User: The target is small ribosomal subunit protein uS15 from Arthrobacter sp.

Target sequence: MALDAAVKQSIIKDFATSEGDTGSPEVQVAVLTQRIKDLTEHMKEHKHDFHTQRGLLAMVGRRKRMLTYLKNTDINRYRALIERLGLRR

Starting minibinder: SDALMRLSEKQEAALVRAIERLIRRAEAGEEEDEEDEDEDDENLIAAAKGARELMRIFWIIEQNPKSSPKNKKKAKAAIKRLDKRAEAILAALN

Structure prediction before any mutation:
């Protein structure tokens, strides 16, 4: 399920680490988190949509790998990101 | 051809029982998981993937005209249980 373009741009702007940043871990994780939220709600009403279910789990896995990378590379950025997104530990 | 559509009633019942056993074992093992957060998350993602694949198998059984009403009832119940579990796993990952 695709994000609304205005919402995606707002997230990119909010989480950019520098002007023009569209690809940092912070931006990618933030965009993934919103997509995961939207798809999680979609699945409540579409329980037999197995293709979308696979997509949701793929995004969760991608987010986990990016968070692990950030944690291992820069723990302070990782902690700030987790707090901002409300990803509870 | 899809092997699930070709099973006899006895073969299908045995498959359903085997999968139900696997679900019970997976649920018991997860309750015993250690406190390693990174390993726990990887285990949870794998469990959610497994749950969704088993749901697909049971959904095929539920839709198969050759499946007995008893196996279809079991398949429907299993799908509901697996869905609830997959939702709980996703909540734990957020």
């Amino acid at each position: 399920m695709a994000l609304d373009a205005a919402v995606k741009q707002s997230i990119i702007k909010d989480f950019a680490t520098s002007e023009g940043d569209t690809g940092s871990p912070e931006v990618q994780v933030a965009v993934l988190t919103q997509r995961i939220k939207d798809l999680t709600e979609h699945m409540k009403e579409h329980k037999h949509d197995f293709h979308t279910q696979r997509g949701l789990l793929a995004m969760v896995g991608r987010r986990k790998r990016m968070l692990t990378y950030l944690k291992n590379t820069d723990i302070n950025r990782y902690r700030a990101l987790i707090e901002r997104l409300g990803l509870r530990r | 051809s899809d092997a699930l559509m070709r099973l006899s009633e006895k073969q299908e019942a045995a498959l359903v029982r085997a999968i139900e056993r696997l679900i019970r074992r997976a649920e018991a093992g997860e309750e015993e998981d250690e406190e390693d957060e990174d390993e726990d998350d990887e285990n949870l993602i794998a469990a959610a993937k497994g749950a969704r694949e088993l749901m697909r198998i049971f959904w095929i059984i539920e839709q198969n005209p050759k499946s007995s009403p008893k196996n279809k009832k079991k398949a429907k119940a299993a799908i509901k249980r697996l869905d609830k579990r997959a939702e709980a796993i996703l909540a734990a990952l957020n």

Reply: All structures and binding changes discussed here are computed predictions, not measurements.

User: Binder Ile45 rests against target Val60 and Lys64, while binder Asn94 hydrogen-bonds to target Arg63 and Arg88. Might Ile45Gly/Asn94Trp bind more poorly?

Reply: Yes, poorer binding is expected. The mutant has no reliable pose, but glycine probably gives up hydrophobic contact, and tryptophan may disrupt the Arg63 bond.

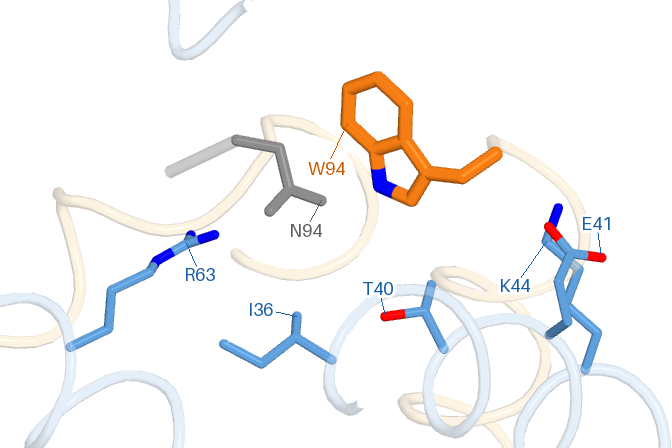
Asn94Trp overlaid on the baseline pose near target Thr40, Lys44 and Arg63, with the old side chain gray, the new orange and target residues blue. Each close-up shows one of several predicted models, with close polar atoms joined by dashes; the text goes by what most predictions agree on, which may be fewer bonds.

User: Binder Glu37 and Asp38 form salt bridges with target Arg89 and Lys64, respectively. How would you categorise Glu37Lys/Asp38Pro?

Reply: Affinity-reducing, by prediction. The new contacts are uncertain; removing two acids beside basic target residues likely costs attraction, and proline may distort the binder's second helix.

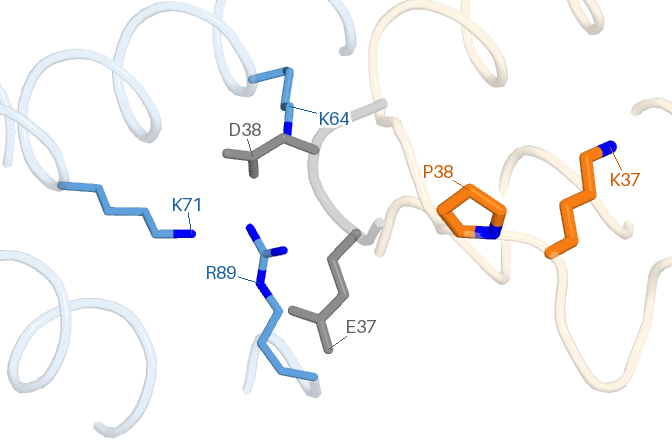
Glu37Lys/Asp38Pro overlaid on the baseline pose near target Lys64, Lys71 and Arg89.

User: Binder Asp41 pairs with target Lys64 and Arg89, one turn from binder Ile45. Would Asp41Glu/Ile45Thr strengthen the grip?

Reply: No, the predicted grip weakens. The geometry is unresolved, but glutamate may be too long, or threonine too small and polar for target Val60.

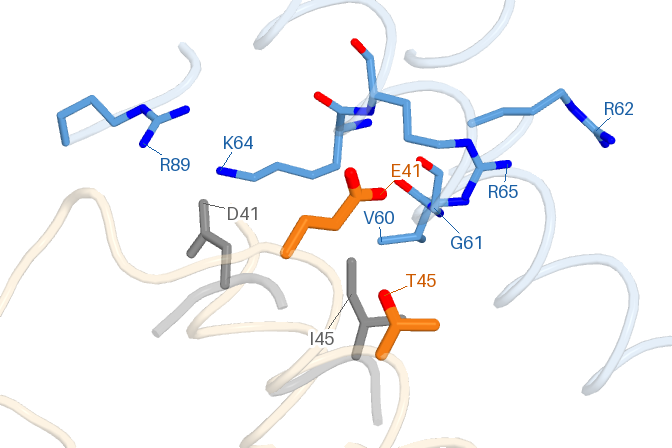
Asp41Glu/Ile45Thr overlaid on the baseline pose near target Val60, Lys64 and Arg89.

User: Binder Ala26, unlike Ile45, has no lasting target contact. What consequence does Ala26Lys/Ile45Asp have?

Reply: Modelled binding becomes weaker, with no dependable pose. Like glycine and threonine, aspartate plausibly lacks the hydrophobic bulk that position 45 needs.

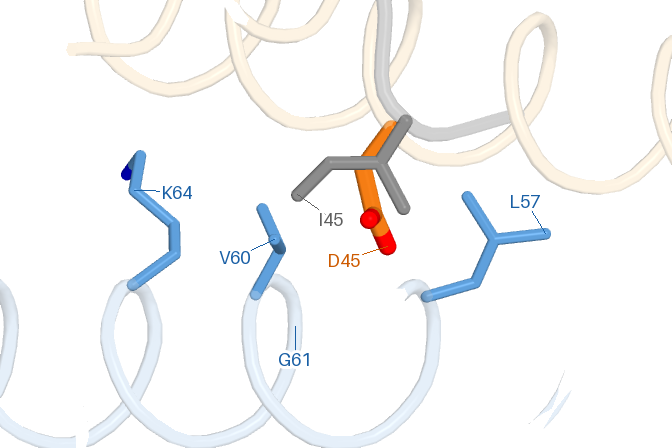
Ile45Asp beside target Leu57, Val60, Gly61 and Lys64.

User: Neither Glu12 nor Glu62 of the binder consistently touches the target. Does Glu12His/Glu62Leu impair binding?

Reply: Yes, binding is predicted to suffer. Direct contacts do not explain this.

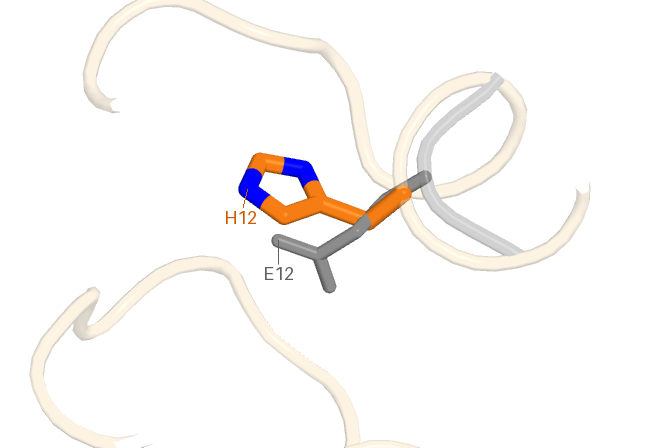
Glu12His, with no target residue near enough to draw.

User: Binder Lys49 lies against target Leu57, and binder Glu87 pairs with target Lys47. Might Lys49Tyr/Glu87Asp bind more poorly?

Reply: Yes, poorer binding is expected. Placement is uncertain, though a rigid ring may fit Leu57 less well than lysine's flexible chain.

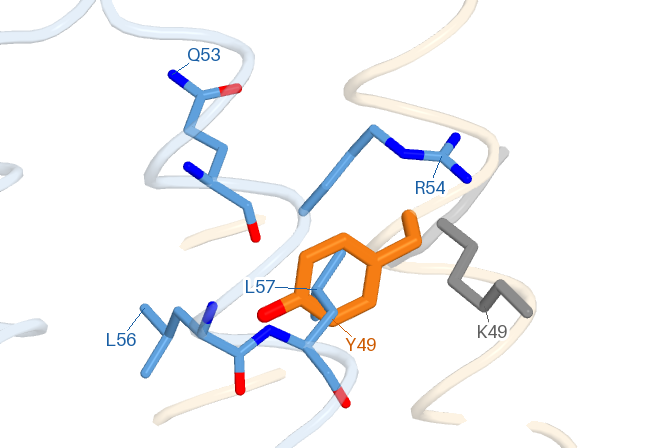
Lys49Tyr overlaid on the baseline pose near target Gln53, Arg54 and Leu57.

User: Binder Arg56 contacts target Phe50, and binder Asp41 bridges target Lys64 and Arg89. How would you categorise Asp41Leu/Arg56Ile?

Reply: As affinity-reducing in the prediction. No clear pose emerges, but leucine cannot form aspartate's salt bridges, a likely cost.

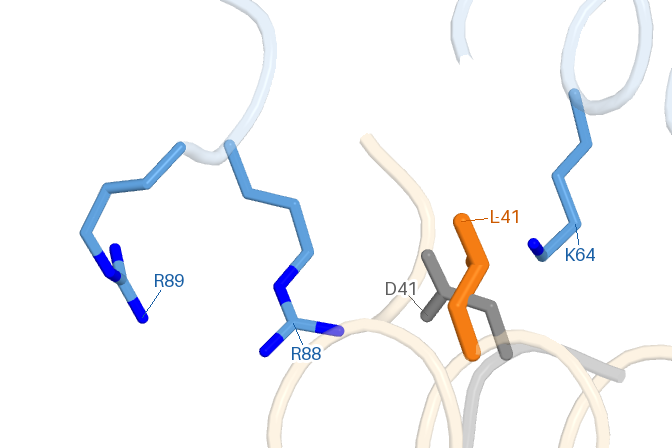
Asp41Leu beside target Lys64, Arg88 and Arg89.

User: Binder Arg52 leans on target Gln53 and Leu57, one turn from binder Arg56. Would Arg52Leu/Arg56Gln strengthen the grip?

Reply: No, predicted binding stays roughly where it was, so the starting design remains the baseline. The new contacts are unclear, but neither arginine seems essential.

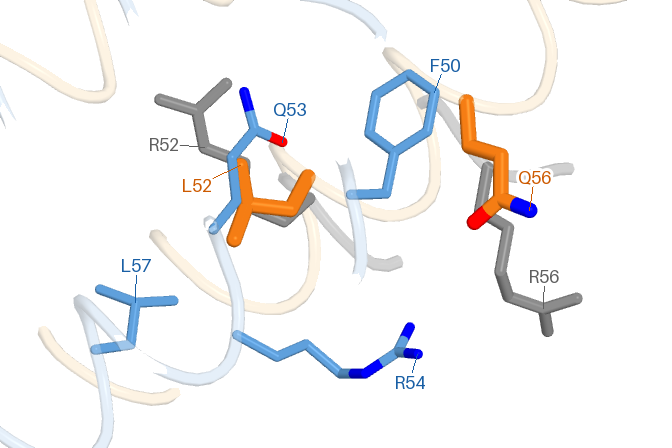
Arg52Leu/Arg56Gln beside target Phe50, Gln53, Arg54 and Leu57.

User: Binder Trp59 touches target Phe50 and hydrogen-bonds to target His48; binder Glu37 pairs with target Arg89. What does Glu37Asp/Trp59Arg do?

Reply: Computed binding becomes weaker, without a trustworthy pose. Arginine may sacrifice aromatic packing, and the shorter acid may reach Arg89 less easily.

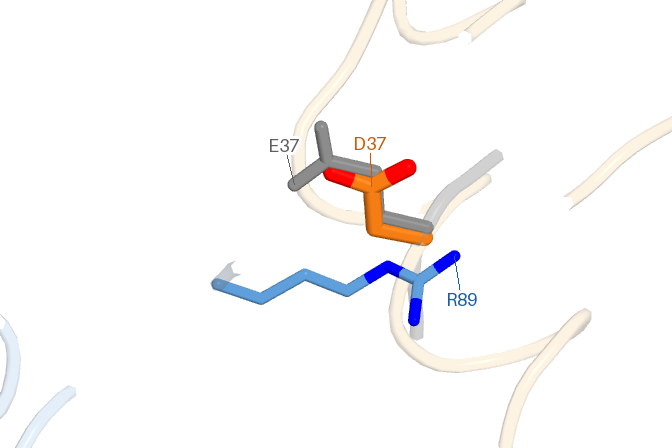
Glu37Asp beside target Arg89.

User: Binder Asp83 forms a salt bridge with target Lys47, and binder Arg52 meets target Gln53 and Leu57. Does Arg52Pro/Asp83Asn impair binding?

Reply: No, it improves predicted binding and becomes the baseline. Pro52 nestles among target Phe50, Gln53, Arg54 and Leu57, and Asn83 hydrogen-bonds to Gln53. Binder Ile45 gains contact with target Gly61, and binder Leu90 with target Val60. Proline usually strains a helix, but removing a positive charge near Arg54 may compensate. Neither mutation can be credited alone.

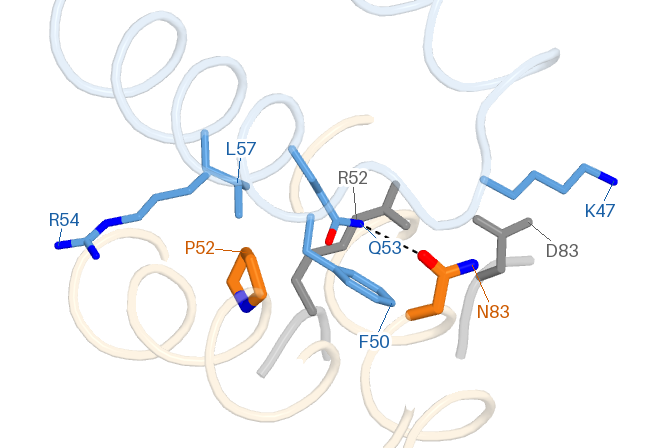
Arg52Pro/Asp83Asn beside target Lys47, Phe50, Gln53, Arg54 and Leu57.

User: Binder Glu37 now lacks a steady partner, while binder Asp41 still pairs with target Lys64. Might Glu37Gln/Asp41Gly bind more poorly?

Reply: Yes, poorer binding is expected. The pose is doubtful, but glycine cannot keep the salt bridge and may loosen the helix.

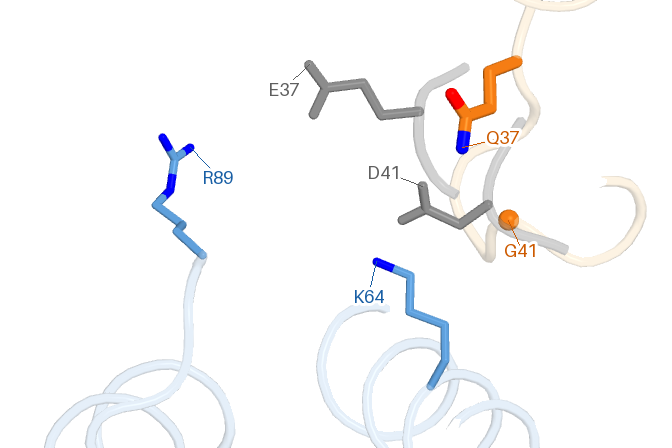
Glu37Gln/Asp41Gly beside target Lys64 and Arg89.

User: Binder Glu53 forms a salt bridge with target Arg54. How would you categorise Glu37Leu/Glu53Asp, which also replaces the unpaired Glu37?

Reply: Strongly affinity-reducing, by prediction, with no settled pose. Aspartate may fall short of Arg54, and losing an acid may lessen attraction, though the contacts hardly explain so large a drop.

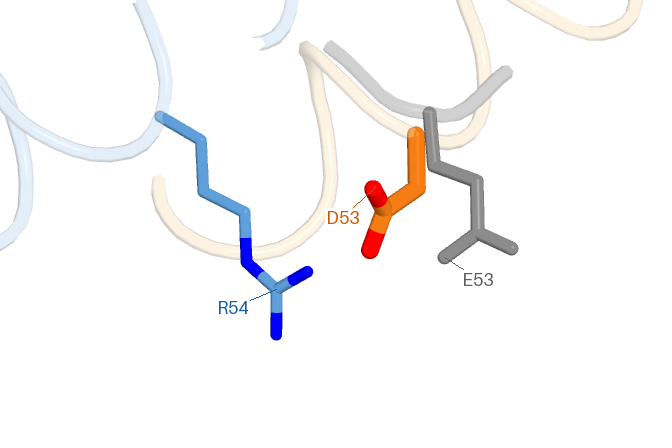
Glu53Asp beside target Arg54.

User: Binder Pro52 sits among target Phe50, Gln53, Arg54 and Leu57, while binder Glu87 now has no stable contact. Would Pro52Phe/Glu87Leu strengthen the grip?

Reply: Yes, predicted binding strengthens greatly, making this the baseline. Phe52 lies against target Gln53 and Leu57, and Leu87 against target Thr40, Met43 and Lys44. Binder Met55 moves from target Phe50 to Lys47, which binder Ile79 also reaches, and binder Asn83 hydrogen-bonds to the Met43 backbone. Binder Asp38 and Ile45 lose packing with target Lys64 and Gly61, respectively.

Leucine probably adds a hydrophobic foothold on the third helix, while replacing proline may steady the second.

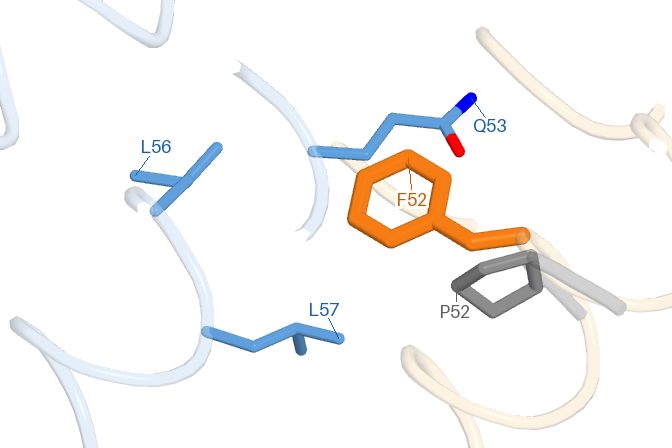
Pro52Phe near target Gln53, Leu56 and Leu57, with the previous binder overlaid on the new pose.

User: Binder Ala48 only grazes target Leu57, and binder Asp40 has no regular target partner. What consequence does Asp40Leu/Ala48Leu have?

Reply: Modelled binding becomes much stronger, and this mutant is the new baseline. Leu48 presses against Leu57, plausibly filling space that alanine leaves empty. Leu40 makes no steady contact, though it could help indirectly. Binder Glu34 and Asp38 gain packing with target Lys71 and Lys64, respectively, and binder Leu90 shifts from target Val60 to Thr40.

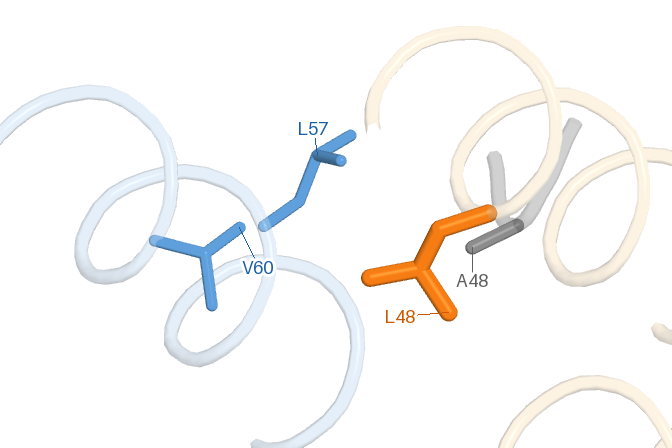
Ala48Leu beside target Leu57 and Val60.

User: Binder Ile79 contacts target Lys47 and His48, and the backbone of binder Ala92 hydrogen-bonds to target Arg89. Does Ile79Ser/Ala92Asp impair binding?

Reply: Yes, predicted binding is impaired. Ser79 only brushes Lys47 and His48, Asp92 trades the hydrogen bond for a faint touch on target Arg88, and binder Glu34 leaves target Lys71. Serine is probably too small to replace isoleucine, and the lost bond may matter too.

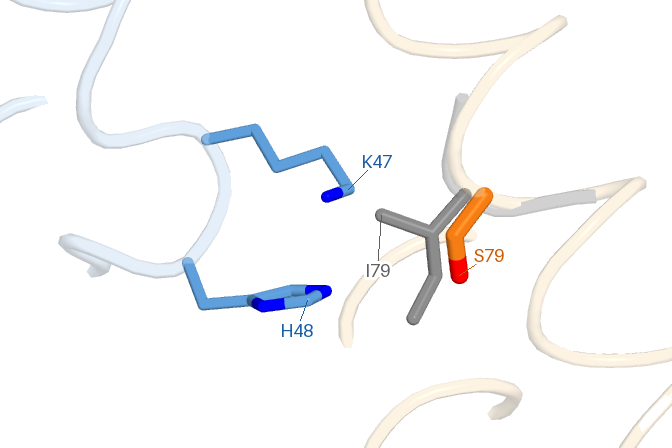
Ile79Ser beside target Lys47 and His48.

User: Binder Phe52 now rests on target Gln53, and binder Met55 on target Lys47. Might Phe52Tyr/Met55Val bind more poorly?

Reply: No, similar binding is expected, and the baseline stays. Tyr52 meets target Gln53 and Leu57, while Val55 only skims target Lys47, Phe50 and Gln53. Either both changes are tolerated or their effects offset.

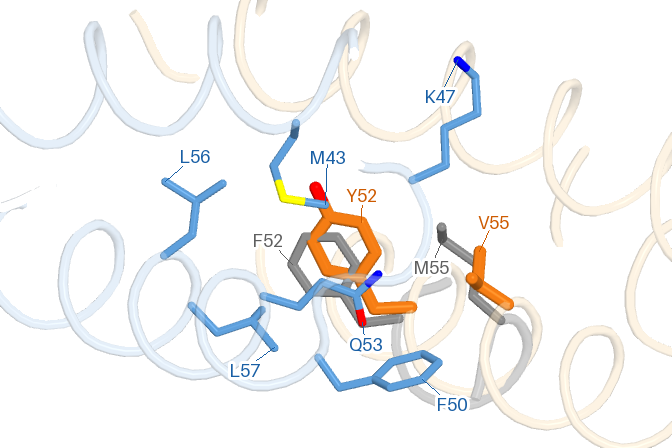
Phe52Tyr/Met55Val beside target Lys47, Phe50, Gln53 and Leu57.

User: Binder Glu34 touches target Lys71, and binder Asn83 contacts target Lys47 and bonds to the target's Met43 backbone. How would you categorise Glu34Met/Asn83Gln?

Reply: Affinity-reducing, by prediction. Gln83 keeps both contacts and adds a hydrogen bond to the target's Lys44 backbone, but Met34 has no stable partner. Losing the acid near Lys71 may outweigh that bond, or the longer glutamine may cost more to hold still.

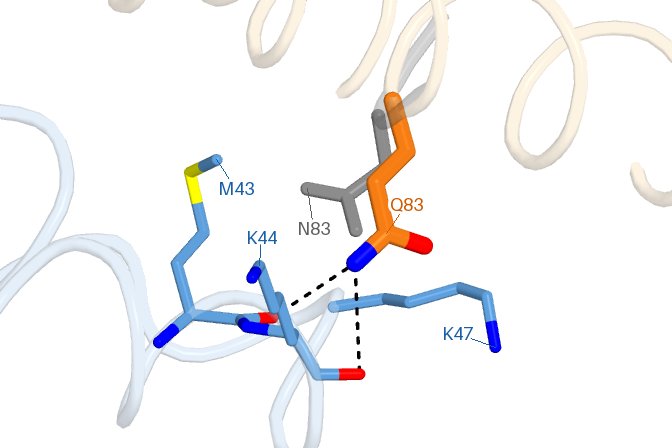
Asn83Gln beside target Met43, Lys44 and Lys47.

User: Which design comes out best?

Reply: The one carrying Asp40Leu/Ala48Leu/Arg52Phe/Asp83Asn/Glu87Leu, which is predicted to bind far better than the start and has a confidently modelled interface.

Final sequence: SDALMRLSEKQEAALVRAIERLIRRAEAGEEEDEEDEDELDENLIAALKGAFELMRIFWIIEQNPKSSPKNKKKAKAAIKRLNKRALAILAALN

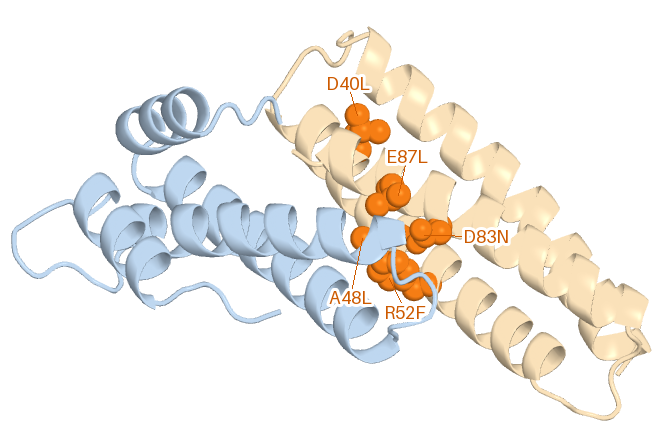
The final complex, with the target pale blue, the binder pale orange and side chains that differ from the start as orange spheres.

User: What does this target want from a binder?

Reply: The predictions favor a hydrophobic centre with an acidic flank, although paired mutations leave individual contributions uncertain. On the binder's second helix, that means Ile45 against target Val60 and Lys64, Leu48 against target Leu57, an aromatic ring at 52 against target Gln53, and Trp59 against target His48 and Phe50. Acids at binder positions 34, 37, 38 and 41 suit the target's basic Lys64, Lys71 and Arg89.

On the third helix, they favor nonpolar Ile79 by target Lys47 and His48, Leu87 by target Lys44, and a short amide at 83 for the target's Met43 backbone. The binder's tail adds hydrogen bonds to target Arg63, Arg88 and Arg89.

They weigh against small or polar residues at binder positions 45 and 79, removing or resizing the flanking acids, shortening Glu53, and replacing Trp59 with arginine.